User: The target is antibiotic biosynthesis monooxygenase from a Nitrospinota bacterium.

Target sequence: MYIVMNRFQVAEGREGEFEEIWRTRDSYLKEVDGFREFNLLRGEGGDFISHTIWESKSAFEGWVGSDAFHKAHSRASETPPDIFAGPAKVSMYDVLMTQTK

Starting nanobody binder: EVQLQASGGGLVQPGGSLRLSCAASGIDLDDYLVSWYRQAPGKQREVVATISLGGRPYYQDSVEGRFTISRDMAKNTVYLQMNSLKPEDTAVYFCNALDYSGFPPPYWGQGTQVTVSS

Computed backbone of the complex, before any changes:
């Protein structure tokens, strides 16, 4: 399993607007082979993480090169640039251990 | 303020070459997936090439072998080298800095016109 996280720094007072963009956007992830789970995480102080779980690194890379990925990014939802307090950061991890109830 | 500037378009003959540039300020393009898109008259915008965080390129089938996407980290710039140009490559070309989540990013550049005609 492979996890990809994008960490966003959302400007003070713009958190609800950021959340609404996620809620109303077209998501193509449900159609992607090897996609497992998406979570939008809210932290304190404008900290947000989009958290995705993939069957493998290859499945994630297959999505990045896919038509579905580019459709998700190519529709100009004209996100106001000032919604962000800074640039996003990406982190990628192999899952070494999983425990479920 | 984040700005993306696409440039390098022009008029060329079939078989010719152009190099497009996407220069950024306000963000480090090395932290983003950068894509070139094109839109021909009366058609939907389509992805042409993408370069990922690790420098791995992806190409649309119709341009693979002819186009090369690359990155100059010192200049915070991504390039699209277009060789063996064909009339069907005629379009307005756009660059965009993408995150890996599918969030529609606000960093669209202005387009640059590429015209390939005999």
């Amino acid at each position: 399993m492979y996890i990809v996280m994008n960490r966003f720094q959302v400007a003070e007072g713009r958190e609800g607007e950021f959340e609404e963009i996620w809620r109303t956007r077209d998501s193509y992830l449900k159609e992607v082979d090897g996609f497992r789970e998406f979570n939008l995480l809210r932290g304190e102080g404008g900290d947000f993480i989009s958290h995705t779980i993939w069957e493998s690194k290859s499945a994630f890379e297959g999505w990045v090169g896919s038509d579905a990925f580019h459709k998700a990014h190519s529709r100009a939802s004209e996100t106001p640039p000032d919604i962000f307090a800074g640039p996003a950061k990406v982190s990628m991890y192999d899952v070494l251990m999983t425990q479920t109830k | 303020e984040v700005q993306l500037q696409a440039s390098g378009g022009g008029l060329v003959q079939p078989g010719g070459s152009l190099r497009l540039s996407c220069a950024a300020s306000g963000i480090d393009l090395d932290d983003y997936l950068v894509s070139w898109y094109r839109q021909a008259p009366g058609k939907q915008r389509e992805v042409v090439a993408t370069i990922s965080l690790g420098g791995r390129p992806y190409y649309q089938d119709s341009v693979e072998g002819r186009f090369t996407i690359s990155r100059d980290m010192a200049k915070n710039t991504v390039y699209l080298q277009m060789n063996s140009l064909k009339p069907e490559d005629t379009a307005v070309y756009f660059c965009n800095a993408l995150d890996y989540s599918g969030f529609p990013p606000p960093y669209w550049g202005q387009g640059t016109q590429v015209t390939v005609s005999s």

All structures and binding changes here are computed predictions, not measurements.

What does the binder substitution Phe103→Pro do?

Advisor: Phe103, in CDR3, nestles among the target's Phe8, Phe18, Ile21, Trp22, Thr79 and Phe84. The substitution is predicted to be harmful. No reliable pose emerges, but proline is probably too small to fill this hydrophobic pocket.

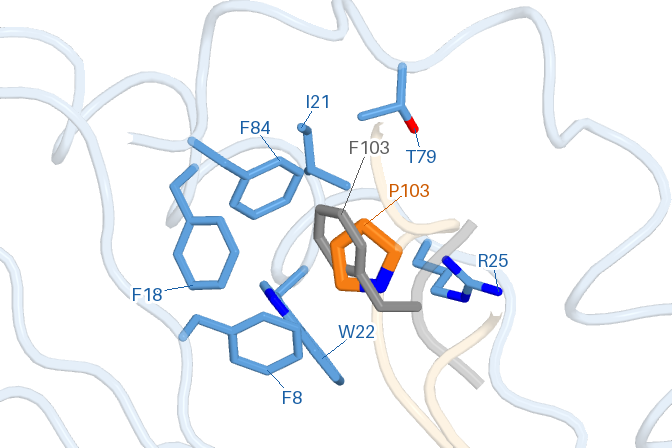
Phe103→Pro, with the old side chain gray, the new one orange, and target residues including Phe8, Trp22 and Phe84 blue. Here and below, any dashes link polar atoms that lie close in one sampled model; the text follows the consensus of the predictions, so the two can differ.

User: What about Pro104→Asp next door?

Advisor: Pro104 rests against target Ser77 and makes a backbone hydrogen bond to Thr79. Predicted binding is reduced. The variant's placement is uncertain, though a charge may be unwelcome beside the nonpolar pocket.

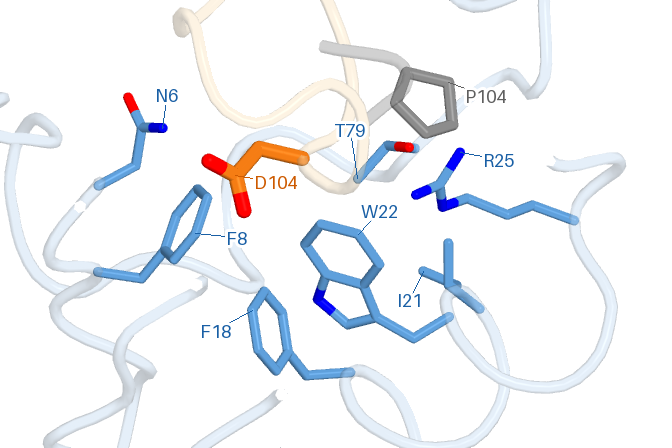
Pro104→Asp, overlaid on the earlier pose near target Ile21, Trp22 and Thr79.

User: And Phe103→Tyr?

Advisor: This adds a hydroxyl to the ring seated among the target's aromatic residues. It is expected to reduce affinity. The new contacts cannot be trusted, but burying a polar group may be the cost.

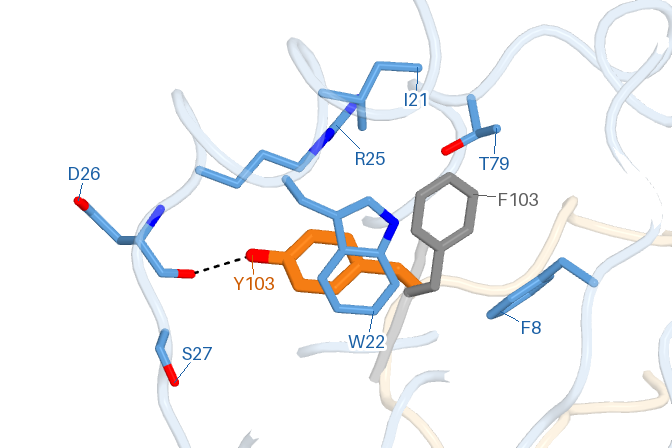
Phe103→Tyr, with target Phe8, Ile21, Trp22 and Arg25.

User: How do Asp31→Ser and Leu98→Met fare together?

Advisor: Asp31 in CDR1 grazes target Ala88, Lys89 and Val90, while Leu98 in CDR3 lies against Phe69 and His73. The pair is predicted to be harmful. There is no dependable pose to explain why, and neither substitution can be blamed alone.

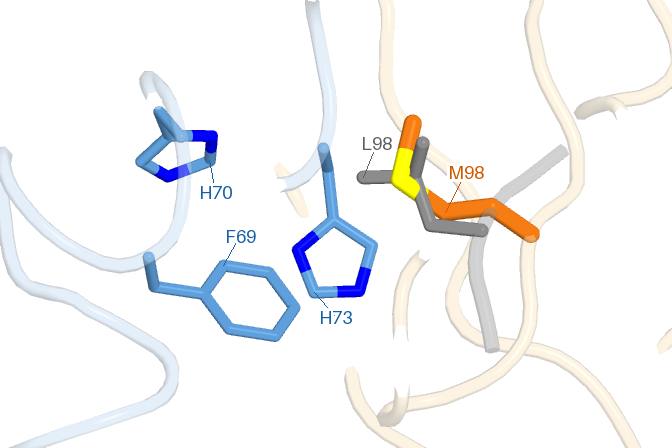
Leu98→Met, with target Phe69, His70 and His73.

User: What happens with Tyr58→Arg?

Advisor: Tyr58 in CDR2 covers target Val64 and Gly65. With arginine, predicted binding is reduced, so the starting design remains the running best. The pose is unresolved, but a flat ring plausibly suits this helical surface better than a flexible, charged chain.

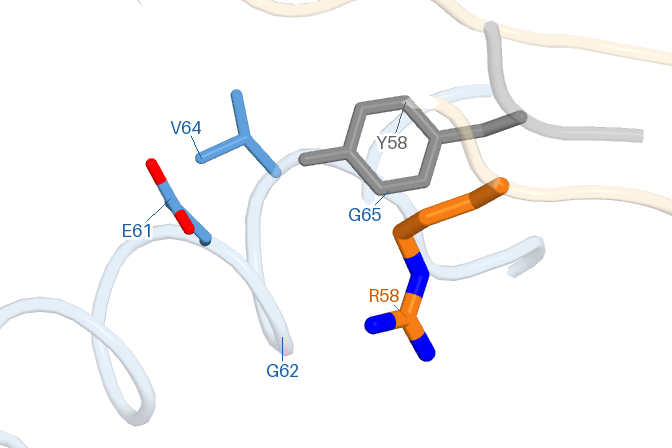
Tyr58→Arg, with target Glu61, Val64 and Gly65.

User: What about Leu33→Val with Leu53→Arg?

Advisor: Leu33 in CDR1 contacts target Val64 and Phe69, and Leu53 in CDR2 brushes Val90. This step is predicted to be helpful and becomes the running best. Val33 keeps the same partners, while Arg53 lightly reaches target Val90 and Met92. Binder Ile27 now meets target Pro87, and binder Asp31 settles against Lys89 and Val90. A closer fit along that target strand may explain the gain, though the substitutions' separate roles are unknown.

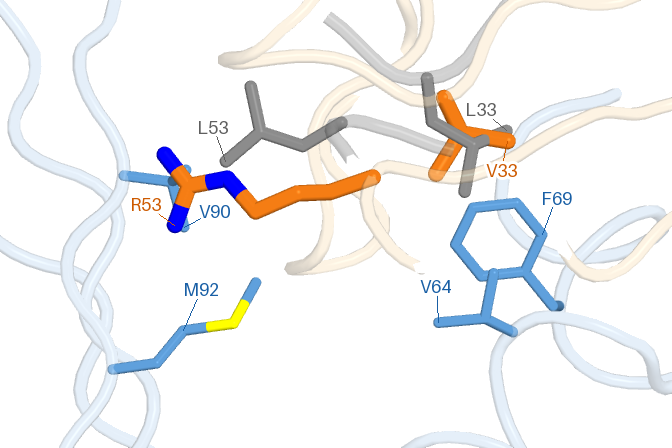
Leu33→Val and Leu53→Arg, with target Val64, Phe69, Val90 and Met92.

User: On that background, what does Pro106→Ser do?

Advisor: Pro106 in CDR3 sits against target Thr79, Pro81 and Phe84. Serine is expected to enhance affinity and is carried forward. It only skims target His73, but binder Pro105 now reaches target Phe84, and binder Asp99 meets target Asn6. Removing a rigid proline may let the loop settle differently.

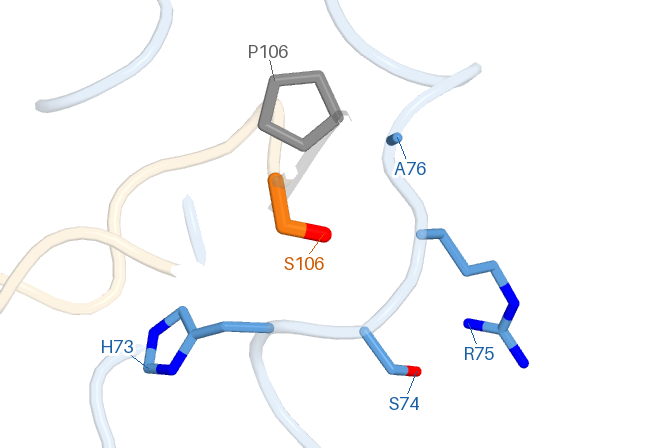
Pro106→Ser near target His73 and Ala76, with the old binder overlaid on the new pose.

User: And Pro105→Leu with Ser106→Ala?

Advisor: Pro105 contacts target Thr79 and Phe84, while Ser106 has just that glancing contact with His73. Predicted binding is greatly improved, and both substitutions join the running best. Leu105 keeps proline's partners, and Ala106 grazes target Ala76. Hydrogen bonds form from binder Asp99 to target His73 and from the binder's Tyr100 backbone to target Trp63, although binder Thr50 and Asp99 lose their packing against His70 and Asn6, respectively. The pair probably helps CDR3 adopt a shape better suited to hydrogen bonding.

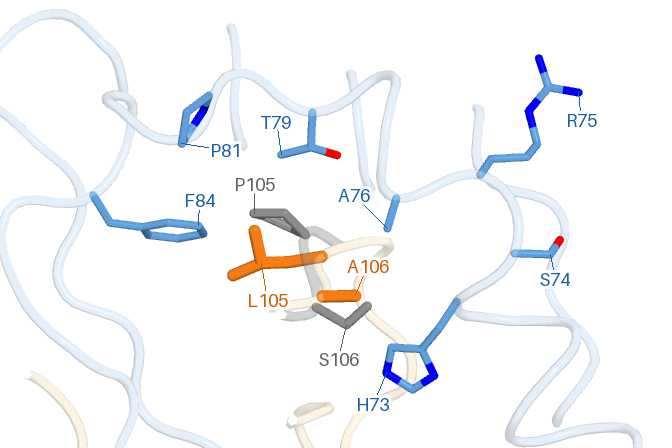
Pro105→Leu and Ser106→Ala, with target Ala76, Thr79 and Phe84.

User: What follows from Leu105→Met?

Advisor: Leu105 leans on target Thr79 and Phe84. Methionine is predicted to be helpful and is kept. It holds those contacts and adds target Pro81, suggesting that a longer, unbranched chain covers this patch better. That apparently outweighs losing binder Asp31's packing against target Val90 and binder Phe103's backbone hydrogen bond to target His73.

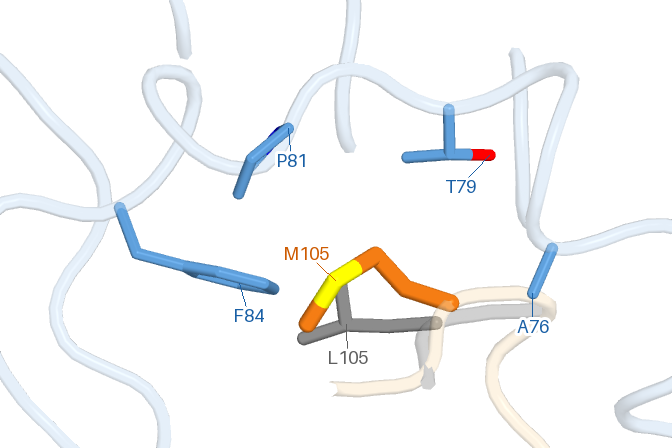
Leu105→Met, with target Thr79, Pro81 and Phe84.

User: How about Leu98→Pro with Phe103→Trp?

Advisor: Leu98 touches target Phe69 and His73, and Phe103 fills the hydrophobic pocket. This step is expected to reduce affinity sharply. No reliable pose is found. Proline could distort the loop, tryptophan could crowd the pocket, or both.

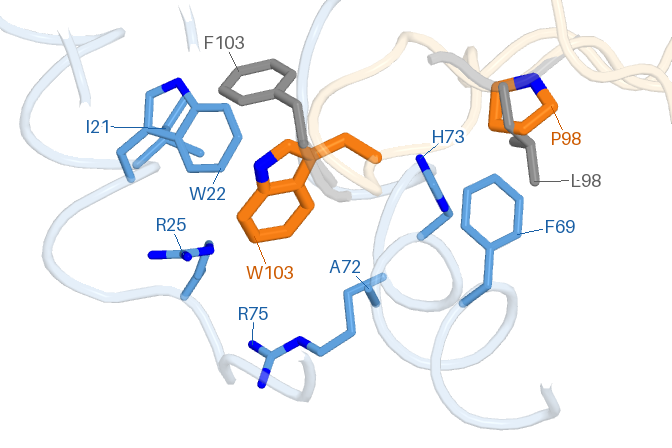
Leu98→Pro and Phe103→Trp, overlaid on the earlier pose near target Trp22, Phe69 and His73.

User: And Leu98→Tyr alone?

Advisor: The running best still has leucine against target Phe69 and His73. Tyrosine is predicted to be harmful. It keeps those partners, but hydrogen bonds from binder Thr50 to target His70 and from binder Ser101 to target Ser50 disappear. Despite new contacts elsewhere in CDR3, the larger ring may push its surroundings out of alignment.

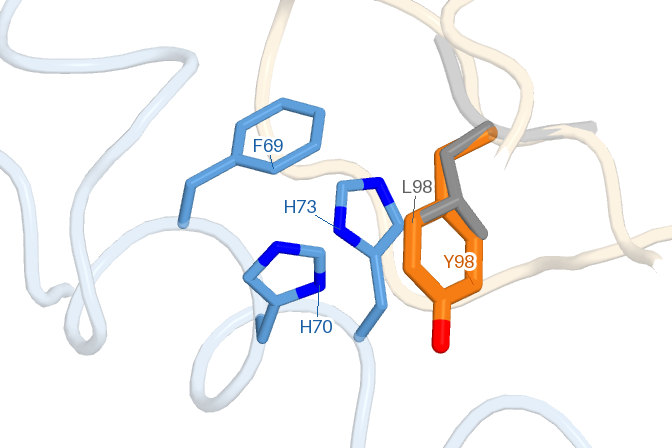
Leu98→Tyr, with target Phe69, His70 and His73.

User: What does Thr50→Val do?

Advisor: Thr50 in CDR2 hydrogen-bonds to target His70. Predicted binding is reduced. Valine only brushes target Val64 and His70, and binder Arg56 loses its salt bridge to target Glu61. Since valine is about threonine's size, the missing hydroxyl is the likely cause.

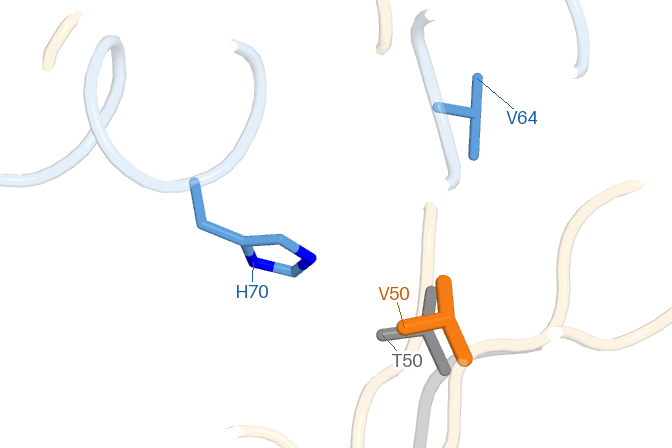
Thr50→Val, with target Val64 and His70.

User: What about Asp30→Ser with Pro104→Thr?

Advisor: Asp30 in CDR1 grazes target Val90. Pro104 now rests on target Ile21, retaining its backbone bond to Thr79. The pair is predicted to be very harmful. Ser30 stays peripheral, while Thr104 keeps the backbone bond but turns to target Phe8 and Phe84. Binder Asp99 loses its hydrogen bonds to target His73, and binder Tyr58 leaves target Val64. Proline may be holding the loop in shape, though this step does not isolate it.

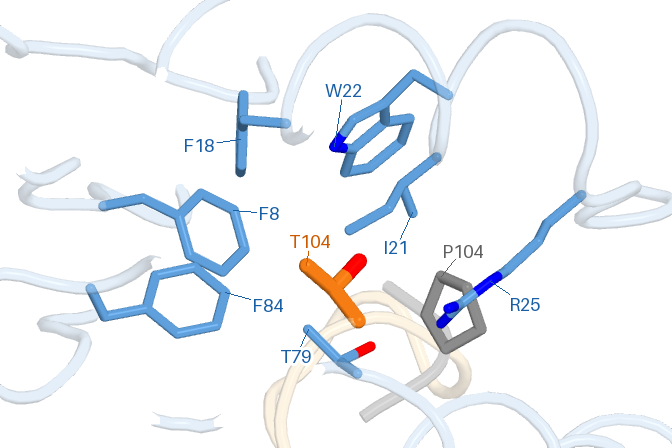
Pro104→Thr, with target Phe8, Ile21, Thr79 and Phe84.

User: And Gly26→Glu with Gly102→Leu?

Advisor: Gly26 in CDR1 skims target Pro87, and Gly102 in CDR3 lightly touches Trp22, Arg25, Trp63, Ala72 and His73. Predicted binding is greatly reduced. Glu26 remains marginal, while Leu102 presses against target Ser27, Leu29 and Trp63. Binder Tyr58 loses its hold on target Glu61 and Val64, and binder Asp99 loses its backbone bond to His73. Bulk at position 102 may displace the binder, although Glu26 could contribute.

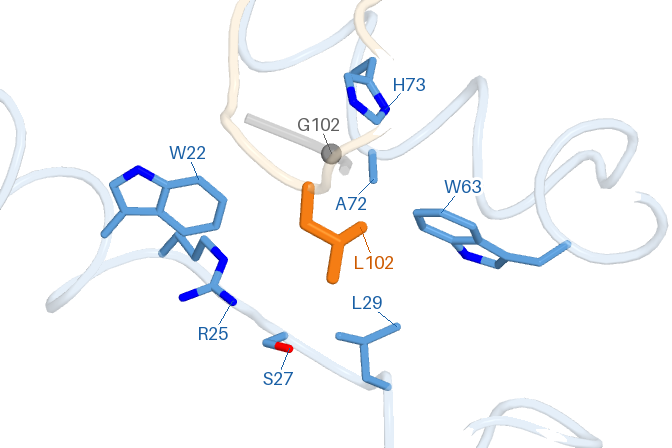
Gly102→Leu, with target Ser27, Leu29 and Trp63.

User: How do Arg53→Ile and Pro104→Ile fare?

Advisor: In the running best, Arg53 hydrogen-bonds to the target's Val90 backbone and lies along Val90 and Met92, while Pro104 contacts Ile21 and Thr79. This step is expected to reduce affinity substantially. Ile53 retains only Met92. Ile104 adds target Phe8, Trp22 and Phe84, yet binder Asp99 again loses its bonds to target His73. Extra hydrophobic contact seems unable to repay the lost hydrogen bonds, and either substitution could be responsible.

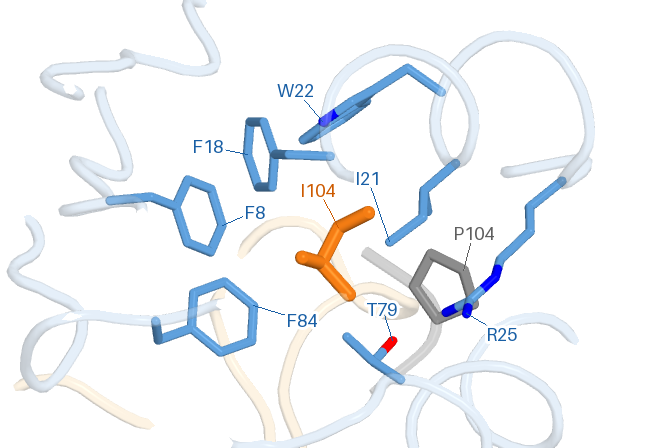
Pro104→Ile, with target Phe8, Ile21, Trp22 and Phe84.

User: What does Phe103→Pro do in this remodelled loop?

Advisor: Phe103 has the same pocket partners as at the start. The substitution is again predicted to be harmful. Proline touches target Ile21, Trp22 and Arg25 but gives up Phe8, Phe18, Thr79 and Phe84. Binder Pro104 picks up target Phe8, which probably cannot replace the missing aromatic ring.

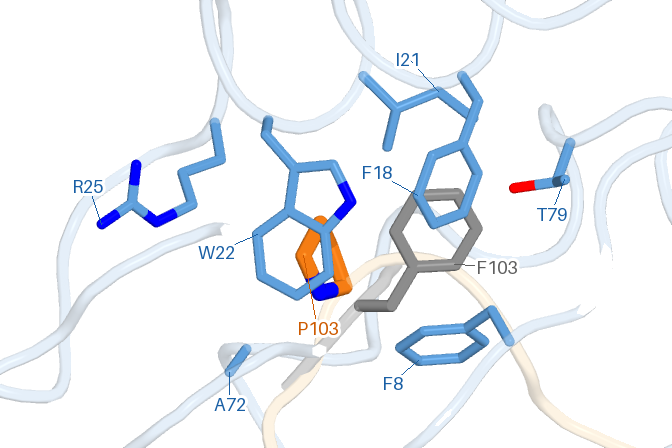
Phe103→Pro, with target Phe8, Ile21, Trp22 and Arg25.

User: Which design is best overall?

Advisor: It carries Leu33→Val, Leu53→Arg, Pro105→Met and Pro106→Ala. Its predicted binding is greatly improved over the start, and its interface is modelled with confidence.

Final sequence: EVQLQASGGGLVQPGGSLRLSCAASGIDLDDYVVSWYRQAPGKQREVVATISRGGRPYYQDSVEGRFTISRDMAKNTVYLQMNSLKPEDTAVYFCNALDYSGFPMAYWGQGTQVTVSS

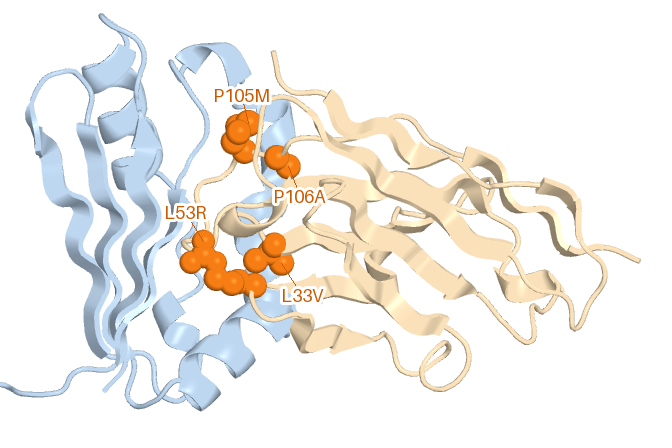
The final complex, with the target pale blue, the binder pale orange and the side chains that differ from the start as orange spheres.

User: What does this target want from a binder?

Advisor: The predictions favor a hydrophobic CDR3 anchored by Phe103 in the pocket around target Phe8, Trp22 and Phe84. Binder Met105 covers target Thr79, Pro81 and Phe84, Leu98 fits against target Phe69 and His73, and the unvaried Tyr100 lies on target Phe60, Val90 and Met92. They favor replacing the prolines at binder positions 105 and 106, with a small residue at 106, while keeping Gly102 and Pro104, although the evidence for Gly102 comes from a paired step.

Around that core, they favor polar links from binder to target: Asp99 to His73, Thr50 to His70, Arg56 to Glu61 and Arg53 to the Val90 backbone. Binder Val33 and the Tyr58 ring add packing around target Val64.

They disfavor proline or tyrosine at 103, tyrosine at 98, aspartate at 104, arginine at 58 and losing the hydroxyl at 50. Added bulk that gains contacts while disrupting the surrounding hydrogen bonds tends to reduce predicted affinity.